# Fitting a minibinder to a Spo0A homolog

A tyrosine stands on a β-strand of the target, a bacterial Stage 0 sporulation protein A homolog, with an isoleucine and several acidic side chains nearby. A helical, 74-residue minibinder is modelled against this surface. All the structures and binding outcomes here are computer predictions, and none has been measured.

Target sequence: MINVAFCDDDEYFLEKIKGESRMIFKKLRVSANIYTYTNGFQLIESFKNYDPYFEIIFLDINMPKLNGKETAERLRLLDKKFKLIFITAYEKEAINTFKYDVIAFLPKTSLDESLFETINLAITKLKEDNHNIHIFKVVGHNNNIITVKIPIDDIVYFESINRKVYLCTNRDTFELRGYQFSEVVDKYTQYGFADIHRSCIVNMKYIHSVSNFEVILDNGVSLPLSRRKRKQLLENFI

Starting binder: SNDAKLDAFERKLRALAREPDPDRKQAAAMELNKESRLLRAYLTRDRGNPDFRRQKRRYEALAERLIAINRAMQ

Here is the predicted structure of the unmutated complex.
């Protein structure tokens, strides 16, 4: 469960972004409580008492009396760990904001186009703070189900073979238990994995080259590439 | 047993290396790549076996030969 604050003096905008954000958090399977504030003083007062603590704060720059940059300065005196997104009406408002440790800017003019990616980025940054380690149930010795902790950066690819789901690292291949391959695809595409075949998703950081029918990994392993997926992969392979 | 699987894999690998037809070689390589990935899973599951370290080392040597064949076909 994470707490998210939106601070903007425009109440219509707050209702719109709250509704849209609720849908996005549901789609990302993240449990979130969303709070709205119409000015920076209210936000600071709530945060000072940790009532509640906010993991993510969306903050409008242009607000009367106490603007977003001044609000952010005060919040950063209280806490360095929350993820900060500025909401902007103008590109030039982004000038000199690096000192507030901002992770993204959300233009009001492109809200519908940018909100999902911005929320996804903030969640990713929060997970990085938590060691970026994922936990899996796998088949062990004598068909026992064991729990393993695997850093996401060590995961090279997932593959479905004979209706079983496998997680592959450089050292080992684990048979997962209790996972559908589609659930793996849905979850890991937000972590820099590319959907390359109906039965394979690969961590793009390990891709060496892409051919007509194959993805070749840095270690020389060849993975299948479907014709339908090839175009999308090449657009993202830079 | 995992030794039997490694024996079968090695036989197929030798046959692949000698295949002169590029189309047949490509198709066989794709199947053997899949078998290699499955064999790795069988070894990982059987980590408690006293023969595991020897079998893992043998697997790695065979897998490296398969990778070399795949690179040569690029």

That tyrosine is the target's Tyr166. Every residue named below with a number above 100 belongs to the target, and the rest belong to the binder. Each mutant is built from, and compared with, the incumbent, meaning the best design so far.

## R40E and I67Y

Arg40, in the binder's second helix, hydrogen-bonds to the target backbone from Thr169 to Arg171 and lies against Arg171, Asp172 and Thr173. Ile67, in the third helix, rests on Gly220. With R40E and I67Y, predicted affinity is maintained, and the incumbent stays.

Glu40 gives up the backbone bonds but gains one to Thr173, while Tyr67 spreads across Asn219, Gly220 and Val221. Gains and losses may cancel.

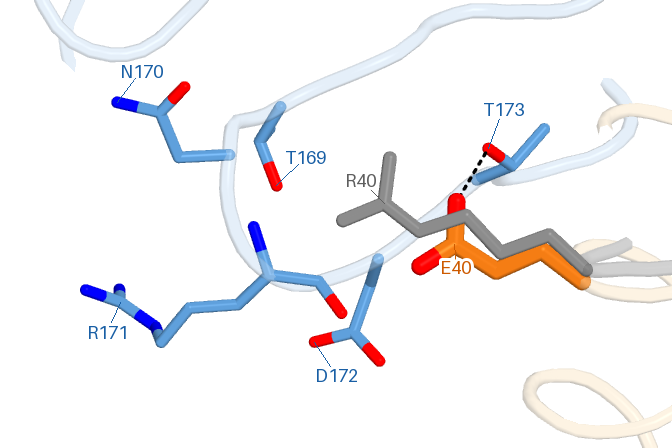
R40E beside target residues Thr169 to Thr173, with the old side chain gray, the new one orange and the target's residues blue. Only one of the repeated predictions is pictured each time, with dashes for its possible hydrogen bonds; the text counts only contacts that most of the models share.

## L38N and K56Y

Leu38, in helix 2, covers the target's Ile161 and Tyr166. Lys56, in helix 3, forms a salt bridge with Asp172 and a hydrogen bond to the Arg171 backbone. Together, L38N and K56Y appear to disfavor binding strongly in the model and are dropped.

No reliable pose emerges. Either a polar amide on a hydrophobic patch or the loss of lysine's charge could be responsible.

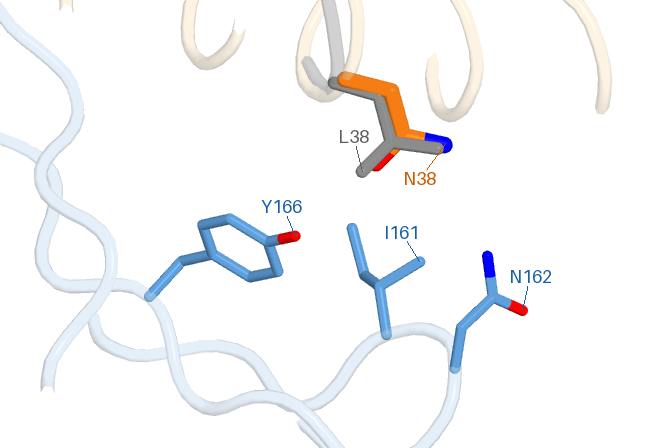
L38N, laid onto the incumbent's pose, near Ile161 and Tyr166.

## T44V and N70F

Thr44, in helix 2, sits against the target's Asp172, Thr173 and Phe174 and hydrogen-bonds to the Thr173 backbone. Asn70, in helix 3, only grazes Ser222. T44V with N70F renders the binder far less sticky in the prediction, so neither is kept.

The mutant has no dependable placement. Valine has threonine's shape without its hydroxyl, which makes the lost hydrogen bond a suspect, although the bulky Phe70 may also interfere.

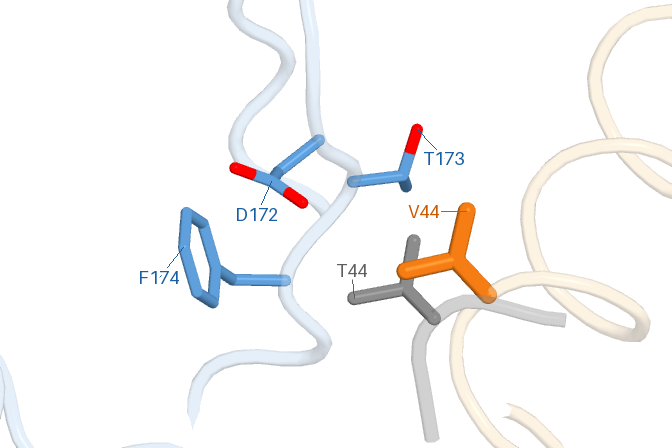
T44V with Asp172, Thr173 and Phe174.

## N33R and R45K

Both positions are in helix 2. Asn33 brushes the target's Ser222, while Arg45 lies over Val139 and Gly140 and pairs with Glu175. The mutant's computed affinity is about the same, and the incumbent remains.

Arg33 makes only glancing contact with Glu214 and Ser222. Lys45 loses the salt bridge but still covers Val139 and Gly140, and it hydrogen-bonds to Asn143 and, backbone to backbone, His141. Another long, positive side chain seems acceptable here.

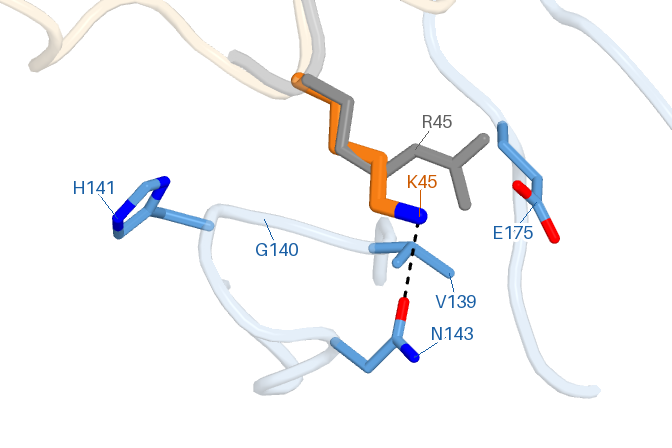
R45K among Val139, Gly140, His141, Asn143 and Glu175.

## R40H

Binder Arg40 reaches along the target backbone from Thr169 to Arg171 and touches Asp172 and Thr173. Taken on its own, R40H is predicted to favor binding, and this mutant becomes the incumbent.

His40 keeps the Arg171 backbone bond and the contact with Asp172 and Thr173, and adds a hydrogen bond to Thr173. A compact ring that can both donate and accept hydrogen bonds may suit this turn better than a flexible arginine.

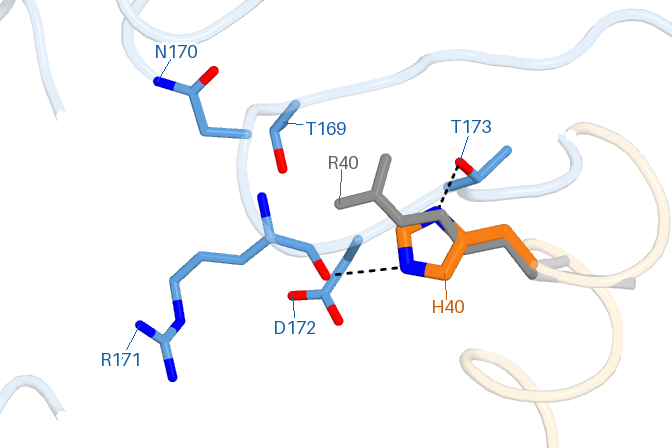
R40H beside Thr169 to Thr173.

## A41P and R45Q

Ala41, in helix 2, nestles against the target's Tyr166 and Thr173. Arg45 contacts Val139, Gly140, the His141 backbone and Glu175. A41P with R45Q leaves the binder much less sticky in the model, and both are discarded.

No convincing complex forms. Proline probably distorts the helix, and glutamine removes the charge facing Glu175, but their effects cannot be separated.

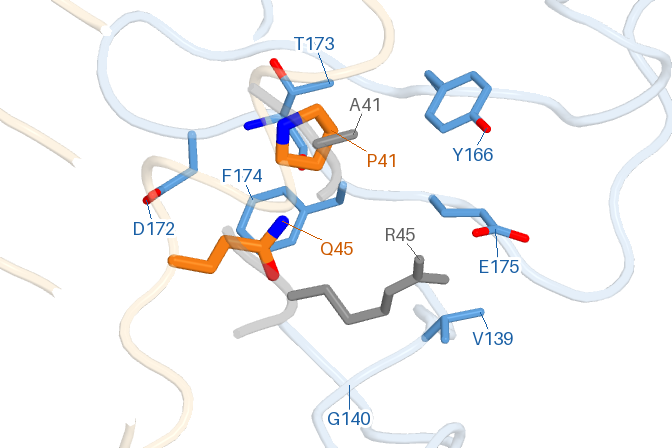
R45Q and A41P, laid onto the incumbent's pose, near Val139, Gly140, Tyr166, Thr173 and Glu175.

## R47Y and K56L

Arg47, in the loop after helix 2, forms a salt bridge with the target's Asp172, and Lys56 bonds to the Arg171 backbone. With R47Y and K56L, predicted affinity falls sharply, so the incumbent stands.

The model cannot place this mutant with confidence. The pair removes positive charge around Asp172, a plausible cause that singles out neither change.

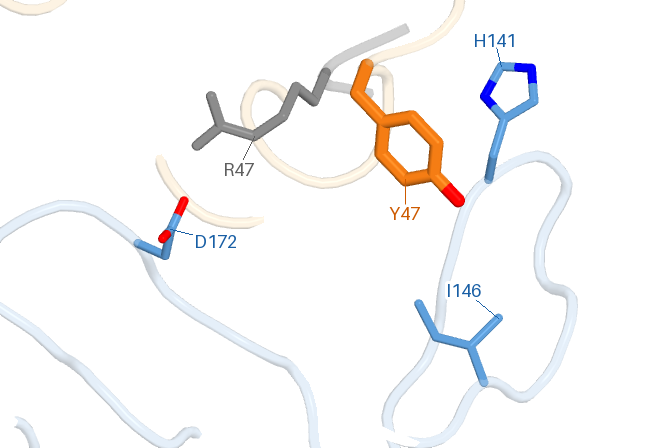
R47Y near His141, Ile146 and Asp172.

## D46E and Q74R

Asp46, at the end of helix 2, hydrogen-bonds to the target's His141, and the C-terminal Gln74 does so to Glu214. D46E and Q74R together appear to favor binding in the model, and both carry forward.

Glu46 keeps the His141 bond. Arg74 pairs with Glu214, leans on Ile216 and bonds to the Gly220 backbone. Meanwhile, binder Lys34 leaves Ile161, and Arg37 leaves Ser222 and Leu223. The new salt bridge is an attractive explanation, though Glu46 may contribute.

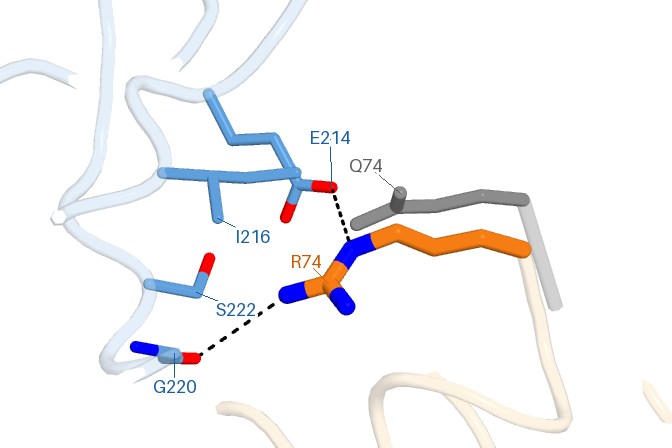
Q74R with Glu214, Ile216, Gly220 and Ser222.

## R37V and K56Q

Arg37, in helix 2, lies against the target's Tyr157 and forms a salt bridge with Glu159. Lys56 engages Asp172 and the Arg171 backbone. R37V with K56Q is predicted to make the binder far less sticky, and the pair is set aside.

There is no trustworthy pose. Each change removes a salt bridge, and this mutant alone cannot show which matters more.

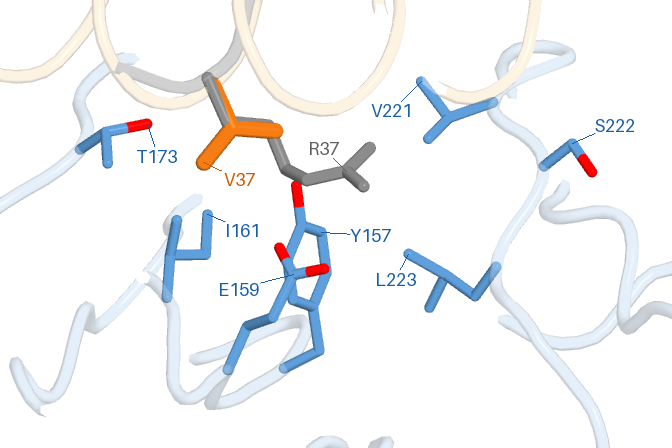
R37V, laid onto the incumbent's pose, near Tyr157, Glu159 and Ile161.

## A41I

The methyl group of binder Ala41 meets Tyr166 and Thr173. The A41I mutant's computed affinity decreases steeply, and alanine stays.

The binder no longer docks convincingly. The helix probably runs so close to the sheet here that a branched side chain cannot fit.

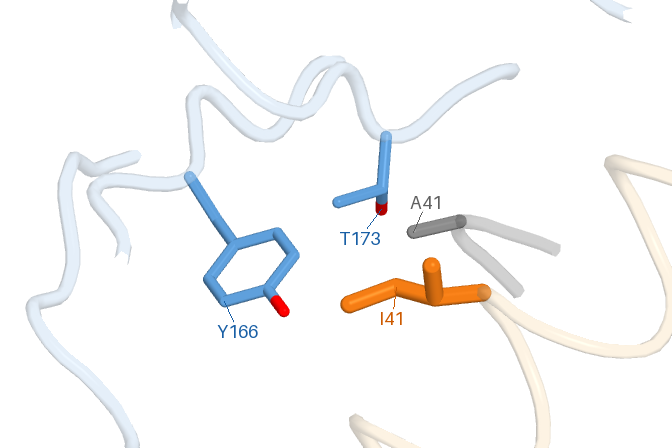
A41I against Tyr166 and Thr173.

## R37V and N70R

Arg37 still contacts the target's Tyr157 and Glu159, whereas Asn70 has no lasting partner. In combination, R37V and N70R are predicted to favor binding, giving a new incumbent.

Val37 settles against Ile161 and Tyr166, Arg70 forms a salt bridge with Glu214, and binder Lys34 returns to Ile161. Hydrophobic contact and the new charge pair may both help. Since valine is tolerated here, K56Q looks the likelier cause of the earlier loss, unless Arg70 is compensating.

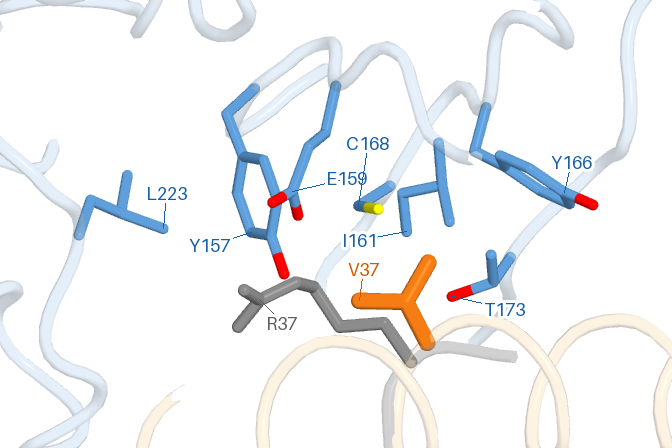
R37V among Tyr157, Glu159, Ile161, Tyr166 and Cys168.

## A41R

Binder Ala41 remains tucked against Tyr166 and Thr173. A41R renders the binder much less sticky in the prediction and is not retained.

Again no stable placement is found. Arginine and isoleucine differ greatly in chemistry, so the bulk they share is the probable problem.

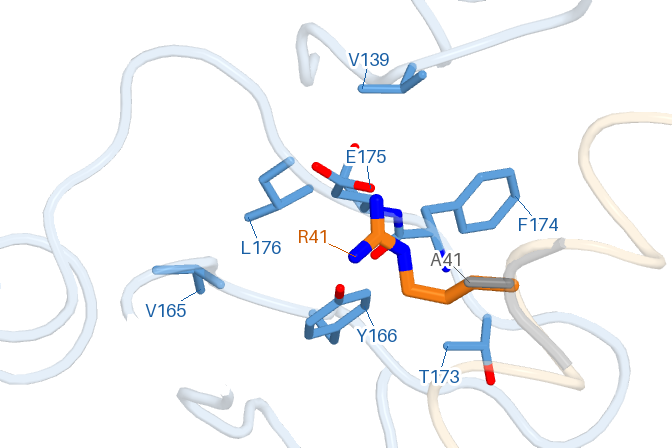
A41R, laid onto the incumbent's pose, near Tyr166, Thr173, Phe174 and Glu175.

## R45A

Binder Arg45 spans Val139 and Gly140 and pairs with Glu175. With R45A, expected affinity drops greatly, and arginine stays.

The pose becomes unreliable. Lysine was tolerated without the Glu175 bridge, which suggests that the position needs length, positive charge or both, more than that particular pairing.

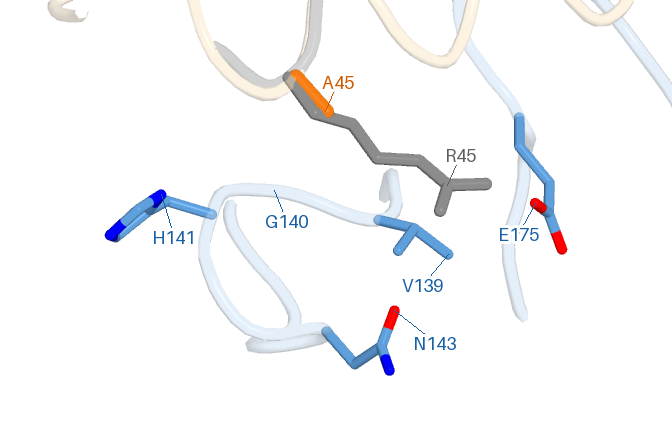
R45A, laid onto the incumbent's pose, near Val139, Gly140 and Glu175.

## L38V and I67V

Leu38 touches the target's Ile161 and Tyr166, and Ile67 touches Gly220 and Val221. Taken together, L38V and I67V appear to favor binding in the model, and both join the incumbent.

Each valine keeps its predecessor's partners. In addition, binder Asn33 bonds to the Ser222 backbone and Val37 reaches Cys168. Smaller hydrophobic side chains may let the helices sit closer, though neither change is tested alone.

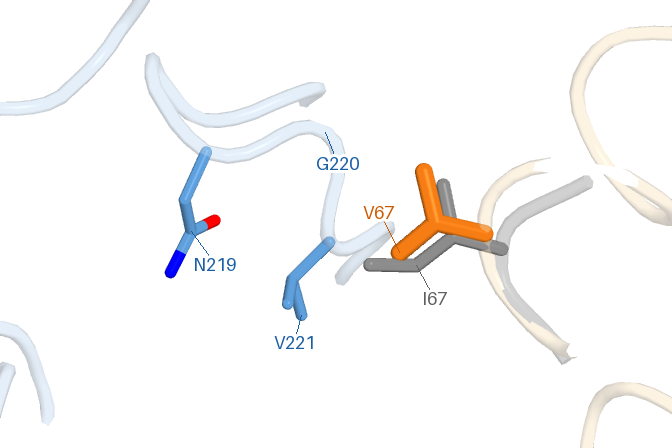
I67V beside Asn219, Gly220 and Val221.

## H40S

Binder His40 rests against Asp172 and Thr173 and hydrogen-bonds to Thr173 and the Arg171 backbone. H40S makes the binder far less sticky by prediction, so histidine is kept.

Ser40 retains only the Thr173 bond. The pose shifts, parting Asn33 from Ser222, Val37 from Cys168 and Val67 from Val221. Arginine, glutamate and histidine all lie against Asp172 and Thr173, and serine is probably too short to do so.

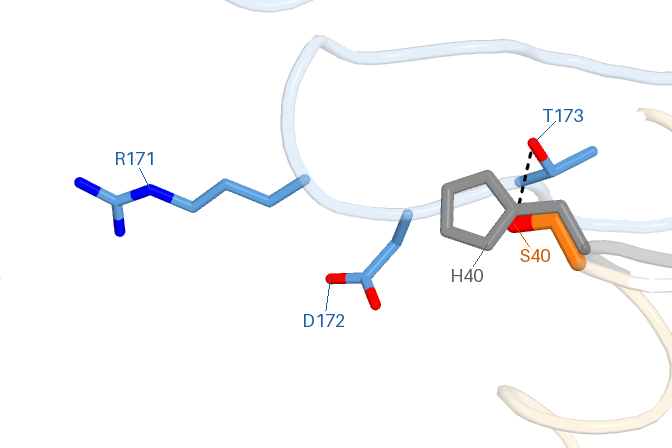
H40S beside Arg171, Asp172 and Thr173.

## R70N and R74Q

Both binder arginines form salt bridges with Glu214, and Arg74 also contacts Ile216 and Ser222. R70N and R74Q restore the starting residues. Predicted affinity decreases sharply, and the incumbent stands.

Neither amide holds a steady contact, and the binder shifts, losing the Asn33 bond to Ser222 and the Val67 contact with Val221. The arginines seem to anchor this end, though their individual shares are unknown.

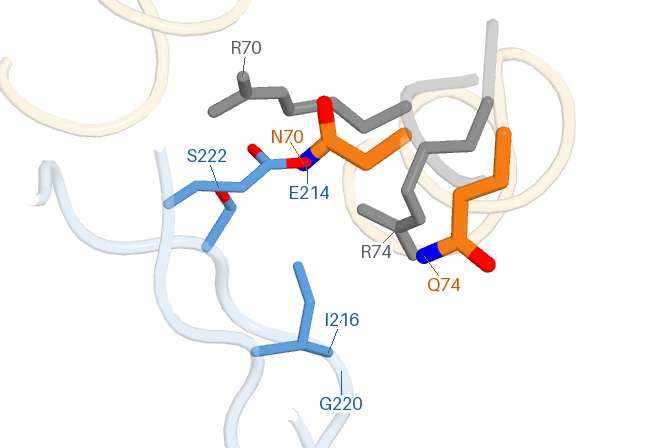
R74Q and R70N near Glu214, Ile216, Gly220 and Ser222.

## The resulting design

The best design is the incumbent formed by L38V and I67V, which also carries R37V, R40H, D46E, N70R and Q74R. Its interface is confidently modelled, and it is predicted to bind far better than the starting binder.

Final binder: SNDAKLDAFERKLRALAREPDPDRKQAAAMELNKESVVLHAYLTRERGNPDFRRQKRRYEALAERLVAIRRAMR

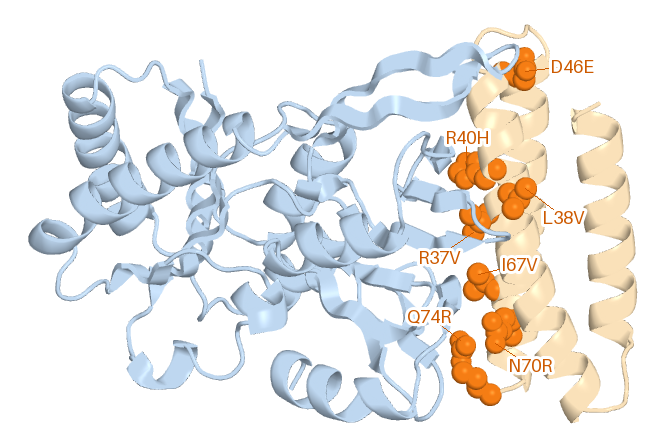
The final complex, with the target pale blue, the binder pale orange and side chains that differ from the start as orange spheres.

## What this target wants

At the center, the predictions favor a close fit to the target's Ile161 and Tyr166, with compact hydrophobic side chains at binder positions 37 and 38 and alanine at 41. Valine at 67 suits the neighboring Gly220 and Val221.

Along the target's Arg171 to Phe174, they favor hydrogen bonding from binder His40 and Thr44. Position 40 also appears to need enough size to touch Asp172 and Thr173.

Around the rim, they favor long, positive binder side chains: arginine or lysine at 45 over Val139 and Gly140, Arg47 and Lys56 toward Asp172, and arginines at 70 and 74 toward Glu214.

The clearest things to avoid are bulk at 41, very short side chains at 40 or 45, and removing both C-terminal arginines. Proline at 41, a polar residue at 38, and replacing Thr44, Arg47 or Lys56 also look risky, although that evidence comes only from paired changes.